User: Which surface of the target, a HAD family phosphatase from Floccifex, does this antibody Fv cover?

Target: MKNIIFDMDGLLIDSENITFHIYKDYLCQIGYRYTKEMYISLLGKRKEFAQEQFKKDFGSSFPFDLFWEQTHIILDQELIHKPCLKIGCIPLLEYLKEHSYTIILATSSYKNRALNILKGQHIDHYFNDFICGDQVKNGKPHPEIFLEACKKIHCEPNQAIVLEDSETGIDAAFQAGCSVICIPDMIEPDFDHKKKCNYILSNLLDVLTIL

Starting design: VH: QVQLQESGPGLVAPSQSLSITCTVSGFSLTEMGVNWVRQPPGKGLEWLGMINWDDRPKYNSALKSRLSISKDNSKSQVFLKMNSLHTDDTARYYCARVEQNHLDYWGQGTTVTVSS VL: DIVLTQSPASLSASVGETVTITCRASGNLNNVVAWYQQKQGKSPQLLVYYADKLADGVPSRFSGSGSGTQYSLKINSLQPDDFGSYYCQHVDWTLTFGGGTKLEIK

Computed backbone of the complex, before any changes:
């Protein structure tokens, strides 16, 4: 099998951990205690859900619009300009290029954000194509993004391997009919999701041991 | 009863270092943070920096290269150090407790004069 | 880097009058604004937080208002004890004070 579909956030890019620390840093500066458990409750959720959760956690006077603007400006700059690749990212991408694998990125992020980050990290040139969140109607756990990825690289889903970190990503890839390698990020998938994975590995470098 | 009290050197020569101690009571430094603010004679308030429960100090960007803030939770003390003093650093120095995004209790302040 | 501009820089008024002090910002503050009073020779004291919430023990003749980039402190029925300087404050990544307004009683 020589078709690989990569997620971005939490898989190639350490974006969730970086976002958590930026939120915690800003919130501490303006007097709010922020825990990893609070951040985990937001994973995979939209901005509107986050706004309601912050009001529940910190009260109706919480300055959400200021918080969001100030932290996300910094986040975008850090993901573009500072090292944020997860362990094994470059060795794996180099191996796949050297061995003539077809590689596509499939991300919930919008195209401009994803491409700016990949270019800033100097890894955009490894990918044959991209499918981004603004190019699909239905987000994970719906299989659409992975089905569209397969169409773009001209393969059947059973000829593709998806690398993912999240339960919603695992469900999307399984429903698409793709093979699944899970590399957990902030939380481990539960037992039912682990059963949908062909492999569960500690980092991207370990993928080299099974190819 | 919440109280903060600054203790500093009074008179310091230019190019030397300033050290001020803020001693707090009525709250824990593991729960609430402290800000440093100074006021030059006849002038307004200038924020210098802060340290909160996460022990990670924050600084005024214009002064960051000269400032160090630390604390000792068990002694209820917060420390301000400023290097490479100029006569412009002459001011009254305050510590103040932060409640979320505002400074609800202030110390009396201590005057530091930088003069040769 | 938010800049706070207070106006007026100084103000004279008689006991019993009502005065308003303004704080204008270079960007949206999302109501993260506090007001402080500093009497001659004393430490600053909190009057208002979150733009319009009165701190404990502050007389109801003080009030804060505003939104976006413009905020005000109003003092109704001035008392002799209201003499001093007034500062607005905002915090995001850094904490910033306005330049101050000196209030003198005629």
């Amino acid at each position: 099998m020589k078709n690989i579909i990569f997620d971005m956030d939490g898989l190639l890019i350490d974006s969730e951990n970086i976002t958590f620390h930026i939120y915690k840093d800003y919130l501490c500066q303006i007097g709010y205690r922020y825990t990893k458990e609070m951040y985990i409750s937001l994973l995979g959720k939209r901005k509107e859900f986050a706004q309601e959760q912050f009001k529940k956690d910190f009260g109706s006077s919480f300055p959400f619009d200021l918080f969001w603007e100030q932290t996300h400006i910094i986040l975008d700059q850090e993901l573009i300009h500072k090292p944020c690749l997860k362990i094994g990212c470059i060795p794996l991408l180099e191996y796949l290029k050297e061995h003539s694998y077809t590689i596509i990125l499939a991300t919930s992020s919008y195209k401009n954000r994803a491409l700016n980050i990949l270019k800033g990290q100097h890894i955009d040139h490894y990918f044959n194509d991209f499918i981004c969140g603004d190019q699909v109607k239905n987000g994970k756990p719906h299989p659409e993004i992975f089905l569209e990825a397969c169409k773009k690289i001209h393969c059947e889903p059973n000829q593709a391997i998806v690398l993912e970190d999240s339960e919603t990503g695992i469900d999307a890839a399984f429903q698409a009919g793709c093979s699944v390698i899970c590399i957990p990020d902030m939380i481990e998938p539960d037992f039912d999701h682990k059963k949908k994975c062909n492999y569960i590995l500690s980092n991207l470098l370990d993928v080299l041991t099974i190819l | 009863q919440v109280q903060l009290q600054e203790s500093g050197p009074g008179l310091v020569a230019p190019s030397q270092s300033l050290s001020i101690t803020c001693t707090v009571s009525g709250f824990s430094l593991t729960e609430m943070g402290v800000n440093w603010v100074r006021q030059p004679p006849g002038k307004g308030l200038e924020w210098l920096g802060m340290i909160n429960w996460d022990d990670r100090p924050k600084y005024n960007s214009a002064l960051k290269s000269r400032l160090s803030i630390s604390k000792d939770n068990s002694k209820s003390q917060v420390f301000l150090k400023m290097n490479s003093l100029h006569t412009d650093d002459t001011a009254r120095y305050y510590c103040a407790r932060v409640e979320q995004n505002h400074l609800d209790y202030w110390g009396q302040g201590t005057t530091v004069t930088v003069s040769s | 880097d938010i800049v706070l501009t207070q106006s007026p820089a100084s103000l004279s008024a008689s006991v019993g009058e009502t005065v308003t002090i303004t704080c204008r910002a270079s960007g949206n503050l999302n109501n993260v604004v506090a007001w402080y009073q500093q009497k001659q020779g004393k430490s600053p004291q909190l009057l208002v937080y979150y733009a319009d919430k009165l701190a404990d023990g502050v007389p109801s003749r003080f009030s804060g208002s505003g939104s976006g980039t413009q905020y005000s402190l109003k003092i109704n029925s001035l008392q002799p004890d209201d003499f001093g300087s007034y500062y607005c404050q905002h915090v995001d990544w850094t904490l910033t004070f306005g330049g101050g307004t000196k209030l003198e009683i005629k």

Advisor: It covers two helical stretches, around I22 to I30 and F64 to I74, and the adjoining loop residues G31 to R33, S61 and P63. Numbering runs sequentially along each chain, with no antibody scheme. All structures and binding effects here are computed, not measured.

User: Each round changes the working design, meaning the best so far. Tell me plainly whether light-chain W93F helps or harms binding.

Advisor: It is predicted to harm it badly. In CDR-L3, the tryptophan lies against the target's I22, D25, Y26, Q70, T71 and I74, and hydrogen-bonds to Q29 and the backbone of Q70. The variant cannot be placed reliably. Phenylalanine is smaller and has no ring NH, so it probably cannot fill the same role.

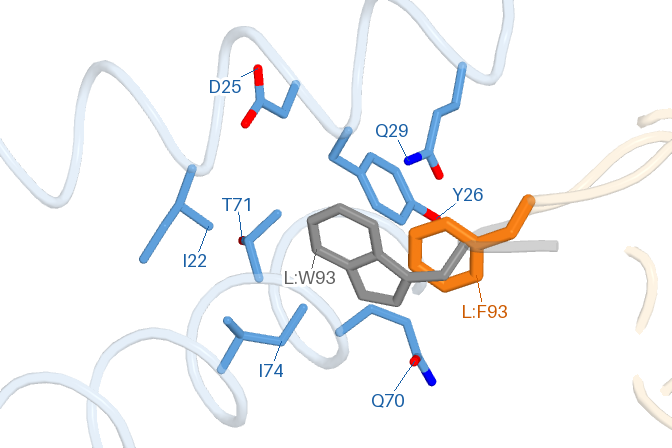
Light-chain W93F, with the old side chain gray, the new one orange, and target residues including I22, Y26, Q70 and I74 blue. Here and below, any dashes link polar atoms that lie close in one sampled model; the text counts only contacts that most of the models share.

User: Suppose heavy-chain K58H were present. Would this become a poorer binder?

Advisor: Yes, the prediction is a poorer one. The CDR-H2 lysine forms a salt bridge with target D25 and rests against Q29. Histidine keeps only the Q29 contact, probably because it is shorter and mostly uncharged.

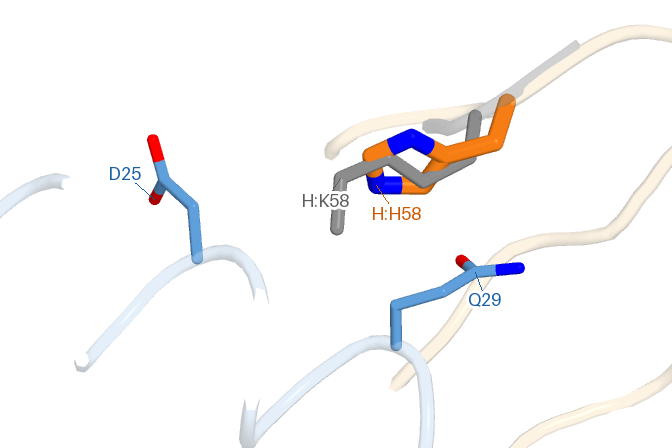
Heavy-chain K58H beside target D25 and Q29.

User: Describe the binding consequence of light-chain N28Q.

Advisor: Decline, and a steep one in the prediction. This CDR-L1 asparagine only grazes target L66, yet lengthening it leaves no dependable binding mode. The contacts do not explain why.

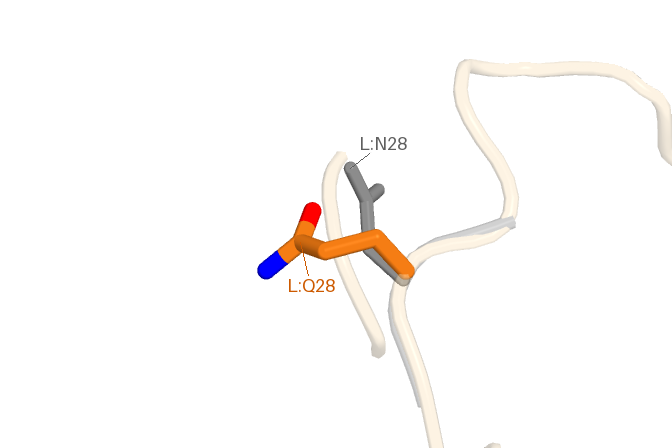
Light-chain N28Q laid onto the working design's pose, with no target residue near enough to draw.

User: Would light-chain N30S hurt how the binder sticks?

Advisor: Yes, it's predicted to hurt. The CDR-L1 asparagine sits against target P63 and L66 and hydrogen-bonds to the backbone of D65 and L66. Serine keeps only the L66 interactions, suggesting that it lacks the amide's reach. The salt bridge from heavy-chain K58 to target D25 also disappears.

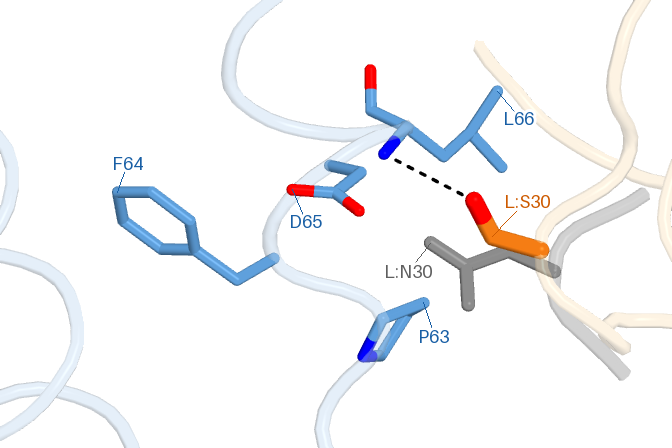
Light-chain N30S beside target P63, F64, D65 and L66.

User: Does light-chain V32P help or harm?

Advisor: It harms modelled binding severely. The valine gives CDR-L1 a nonpolar contact with target P63, and with proline no convincing complex emerges. Proline restricts the backbone and removes its NH, which may distort the loop.

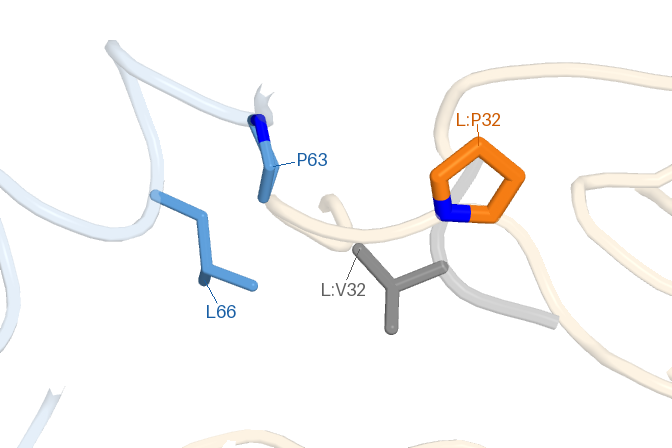
Light-chain V32P laid onto the working design's pose, near target P63 and L66.

User: With heavy-chain E31V, would binding be poorer?

Advisor: Yes, it is expected to be far poorer. This CDR-H1 glutamate just brushes target R33, and the valine variant has no reliable placement. Losing an attraction between opposite charges could matter, though such slight contact makes that uncertain.

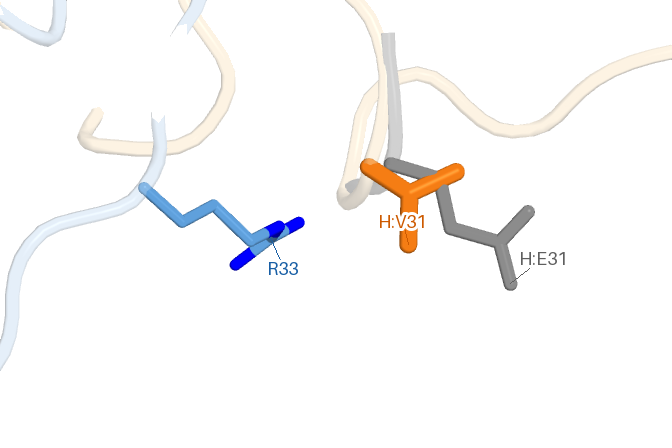
Heavy-chain E31V laid onto the working design's pose, near target R33.

User: What is the consequence of heavy-chain T30I?

Advisor: None to speak of, by prediction. This CDR-H1 position hydrogen-bonds to target R33 through its backbone, which isoleucine does too. The salt bridge from heavy-chain K58 to target D25 drops out here as well, so losing it is not always costly. The working design keeps threonine.

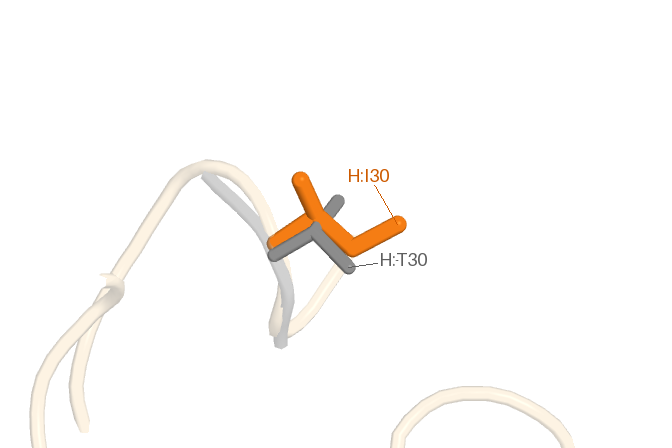
Heavy-chain T30I, with no target residue near enough to draw.

User: Would heavy-chain E31K hurt?

Advisor: Yes, it's predicted to hurt greatly. A positive charge replaces the negative one near target R33, and the binder's position becomes uncertain. Repulsion is possible, but neutral valine also fares badly, so losing glutamate may be the common cause.

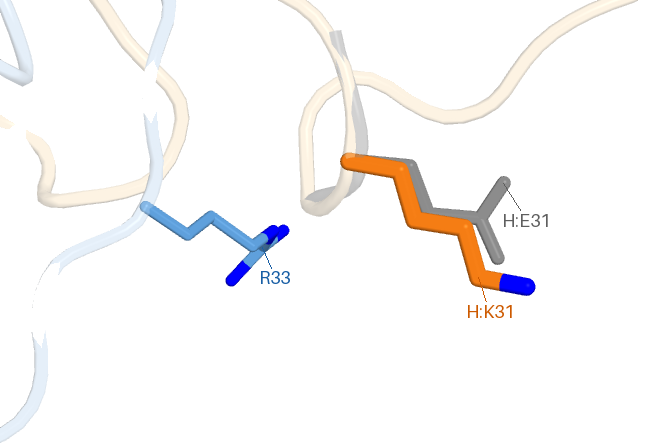
Heavy-chain E31K laid onto the working design's pose, near target R33.

User: Tell me plainly whether heavy-chain E31Y helps or harms.

Advisor: It harms predicted binding sharply, again leaving no trustworthy complex. Aliphatic, basic and aromatic replacements all fare alike, which suggests that the acid matters more than its faint contact with target R33 implies.

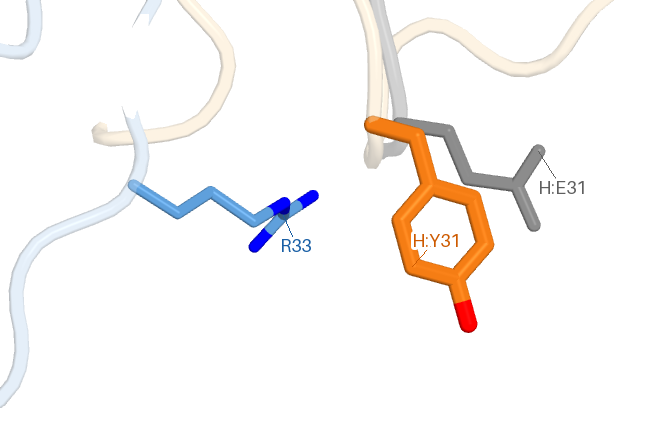
Heavy-chain E31Y laid onto the working design's pose, near target R33.

User: Suppose heavy-chain K58R were present. Would the binder be poorer?

Advisor: No, it is predicted to be better. Arginine retains the salt bridge to target D25 and the contact with Q29, while adding a hydrogen bond to the D25 backbone and a contact with C28. Its long, broad, charged side chain seems to reach partners that lysine and histidine miss. K58R joins the working design.

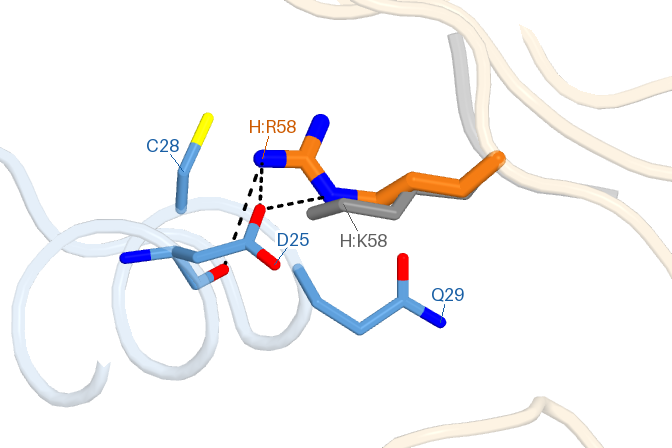
Heavy-chain K58R beside target D25, C28 and Q29.

User: Give me a verdict on heavy-chain N101D.

Advisor: Decline, computed to be large. In the updated working design, this CDR-H3 asparagine lightly touches target I30 and Y32. The aspartate variant has no settled pose, perhaps because a charge is unwelcome beside these largely nonpolar residues.

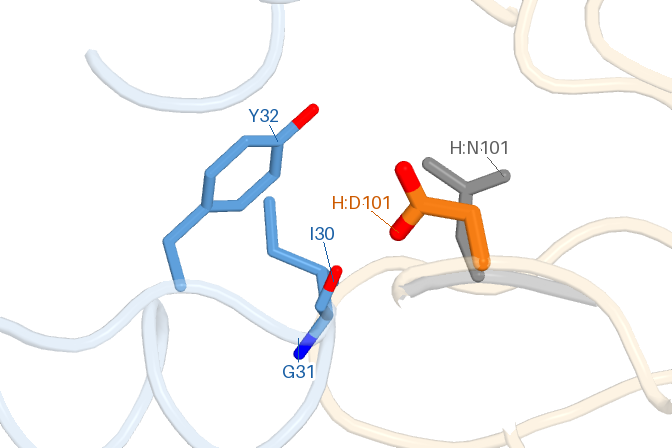
Heavy-chain N101D laid onto the working design's pose, near target I30, G31 and Y32.

User: Would heavy-chain N101R hurt?

Advisor: Yes, it should hurt badly, according to the prediction. Asparagine's light contacts again give way to a complex that cannot be modelled with confidence. Both charges fare poorly, so a compact neutral residue may suit this spot, though loop shape could also be responsible.

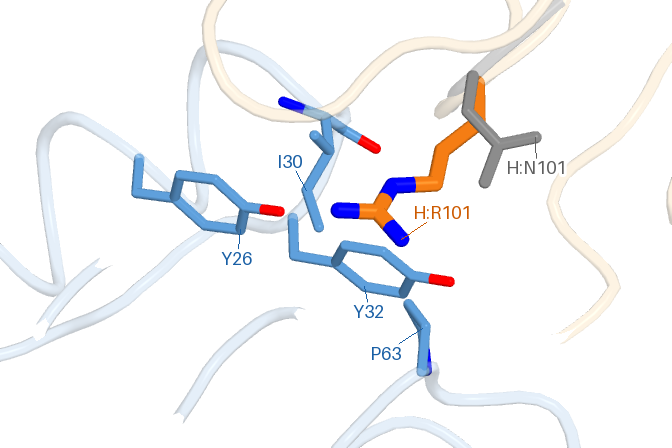
Heavy-chain N101R laid onto the working design's pose, near target Y26, I30, Y32 and P63.

User: Does light-chain V91I help or harm?

Advisor: Neither, really, in the prediction. Both side chains nestle against target Q29 and I30 from CDR-L3, so the extra carbon seems merely tolerated. Light-chain D92 gains a hydrogen bond from its backbone to target Q29, without clear benefit. Valine stays.

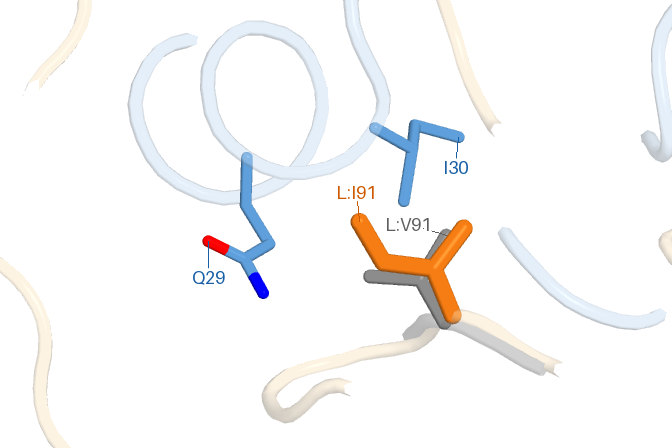
Light-chain V91I beside target Q29 and I30.

User: If light-chain D92S were present, would binding be poorer?

Advisor: No, it is expected to improve. The CDR-L3 aspartate lies against target Y26, and serine keeps that contact while adding a hydrogen bond to it. A small neutral hydroxyl probably suits the tyrosine's surroundings better than a carboxylate. D92S is carried forward alongside heavy-chain K58R.

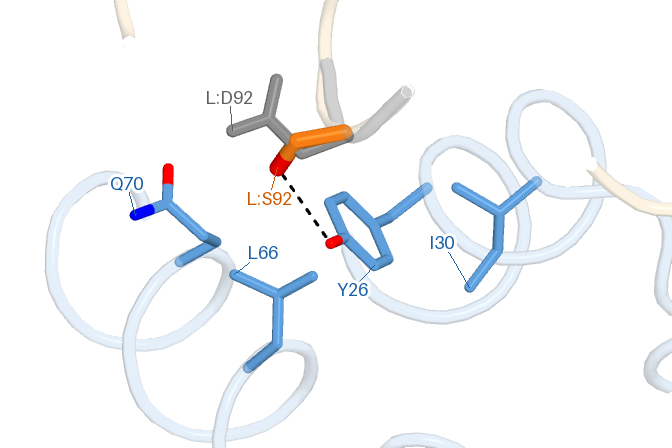
Light-chain D92S beside target Y26, I30, L66 and Q70.

User: Describe the consequence of heavy-chain W53F.

Advisor: Decline, as modelled. The CDR-H2 tryptophan spans target C28, G31, Y32 and R33. Phenylalanine loses Y32, suggesting that the larger ring is needed to cover this loop. Tryptophan stays.

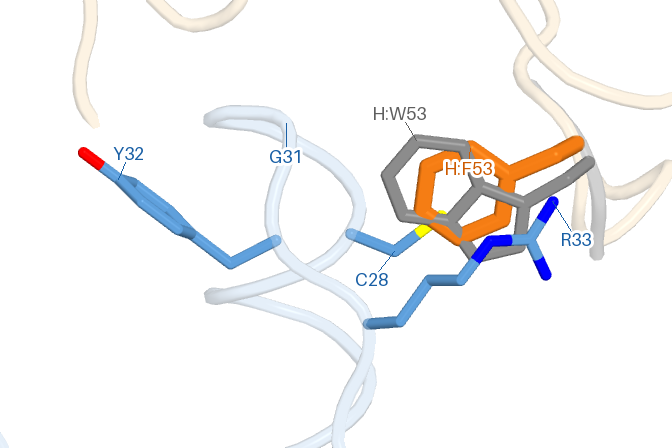
Heavy-chain W53F beside target C28, G31, Y32 and R33.

User: Which design comes out best overall?

Advisor: The one with heavy-chain K58R + light-chain D92S. It is predicted to bind far better than the start, with moderate confidence in its interface.

Final design: VH: QVQLQESGPGLVAPSQSLSITCTVSGFSLTEMGVNWVRQPPGKGLEWLGMINWDDRPRYNSALKSRLSISKDNSKSQVFLKMNSLHTDDTARYYCARVEQNHLDYWGQGTTVTVSS VL: DIVLTQSPASLSASVGETVTITCRASGNLNNVVAWYQQKQGKSPQLLVYYADKLADGVPSRFSGSGSGTQYSLKINSLQPDDFGSYYCQHVSWTLTFGGGTKLEIK

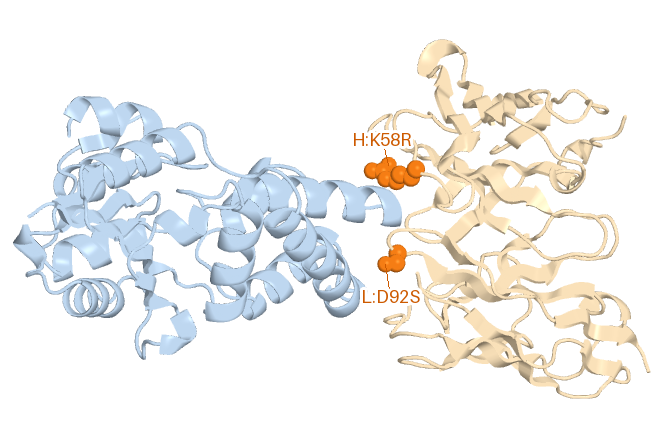
The final complex, with the target pale blue, the binder pale orange and the changed side chains as orange spheres.

User: What does this target want from a binder?

Advisor: The predictions favor tryptophan at light-chain 93, across the target's two helices, and at heavy-chain 53, over the G31 to R33 loop. Target D25 suits long positive side chains, with arginine at heavy-chain 58 joining heavy-chain R56. Target Y26 suits a small hydroxyl at light-chain 92, and the backbone of D65 and L66 suits asparagine at light-chain 30. Valine serves at light-chain 32 and 91, with isoleucine tolerated at 91.

They also favor keeping heavy-chain E31 and N101 and light-chain N28, despite their slight contacts. Avoid shrinking either tryptophan, shortening heavy-chain 58 or light-chain 30, charging heavy-chain 101, or putting proline at light-chain 32.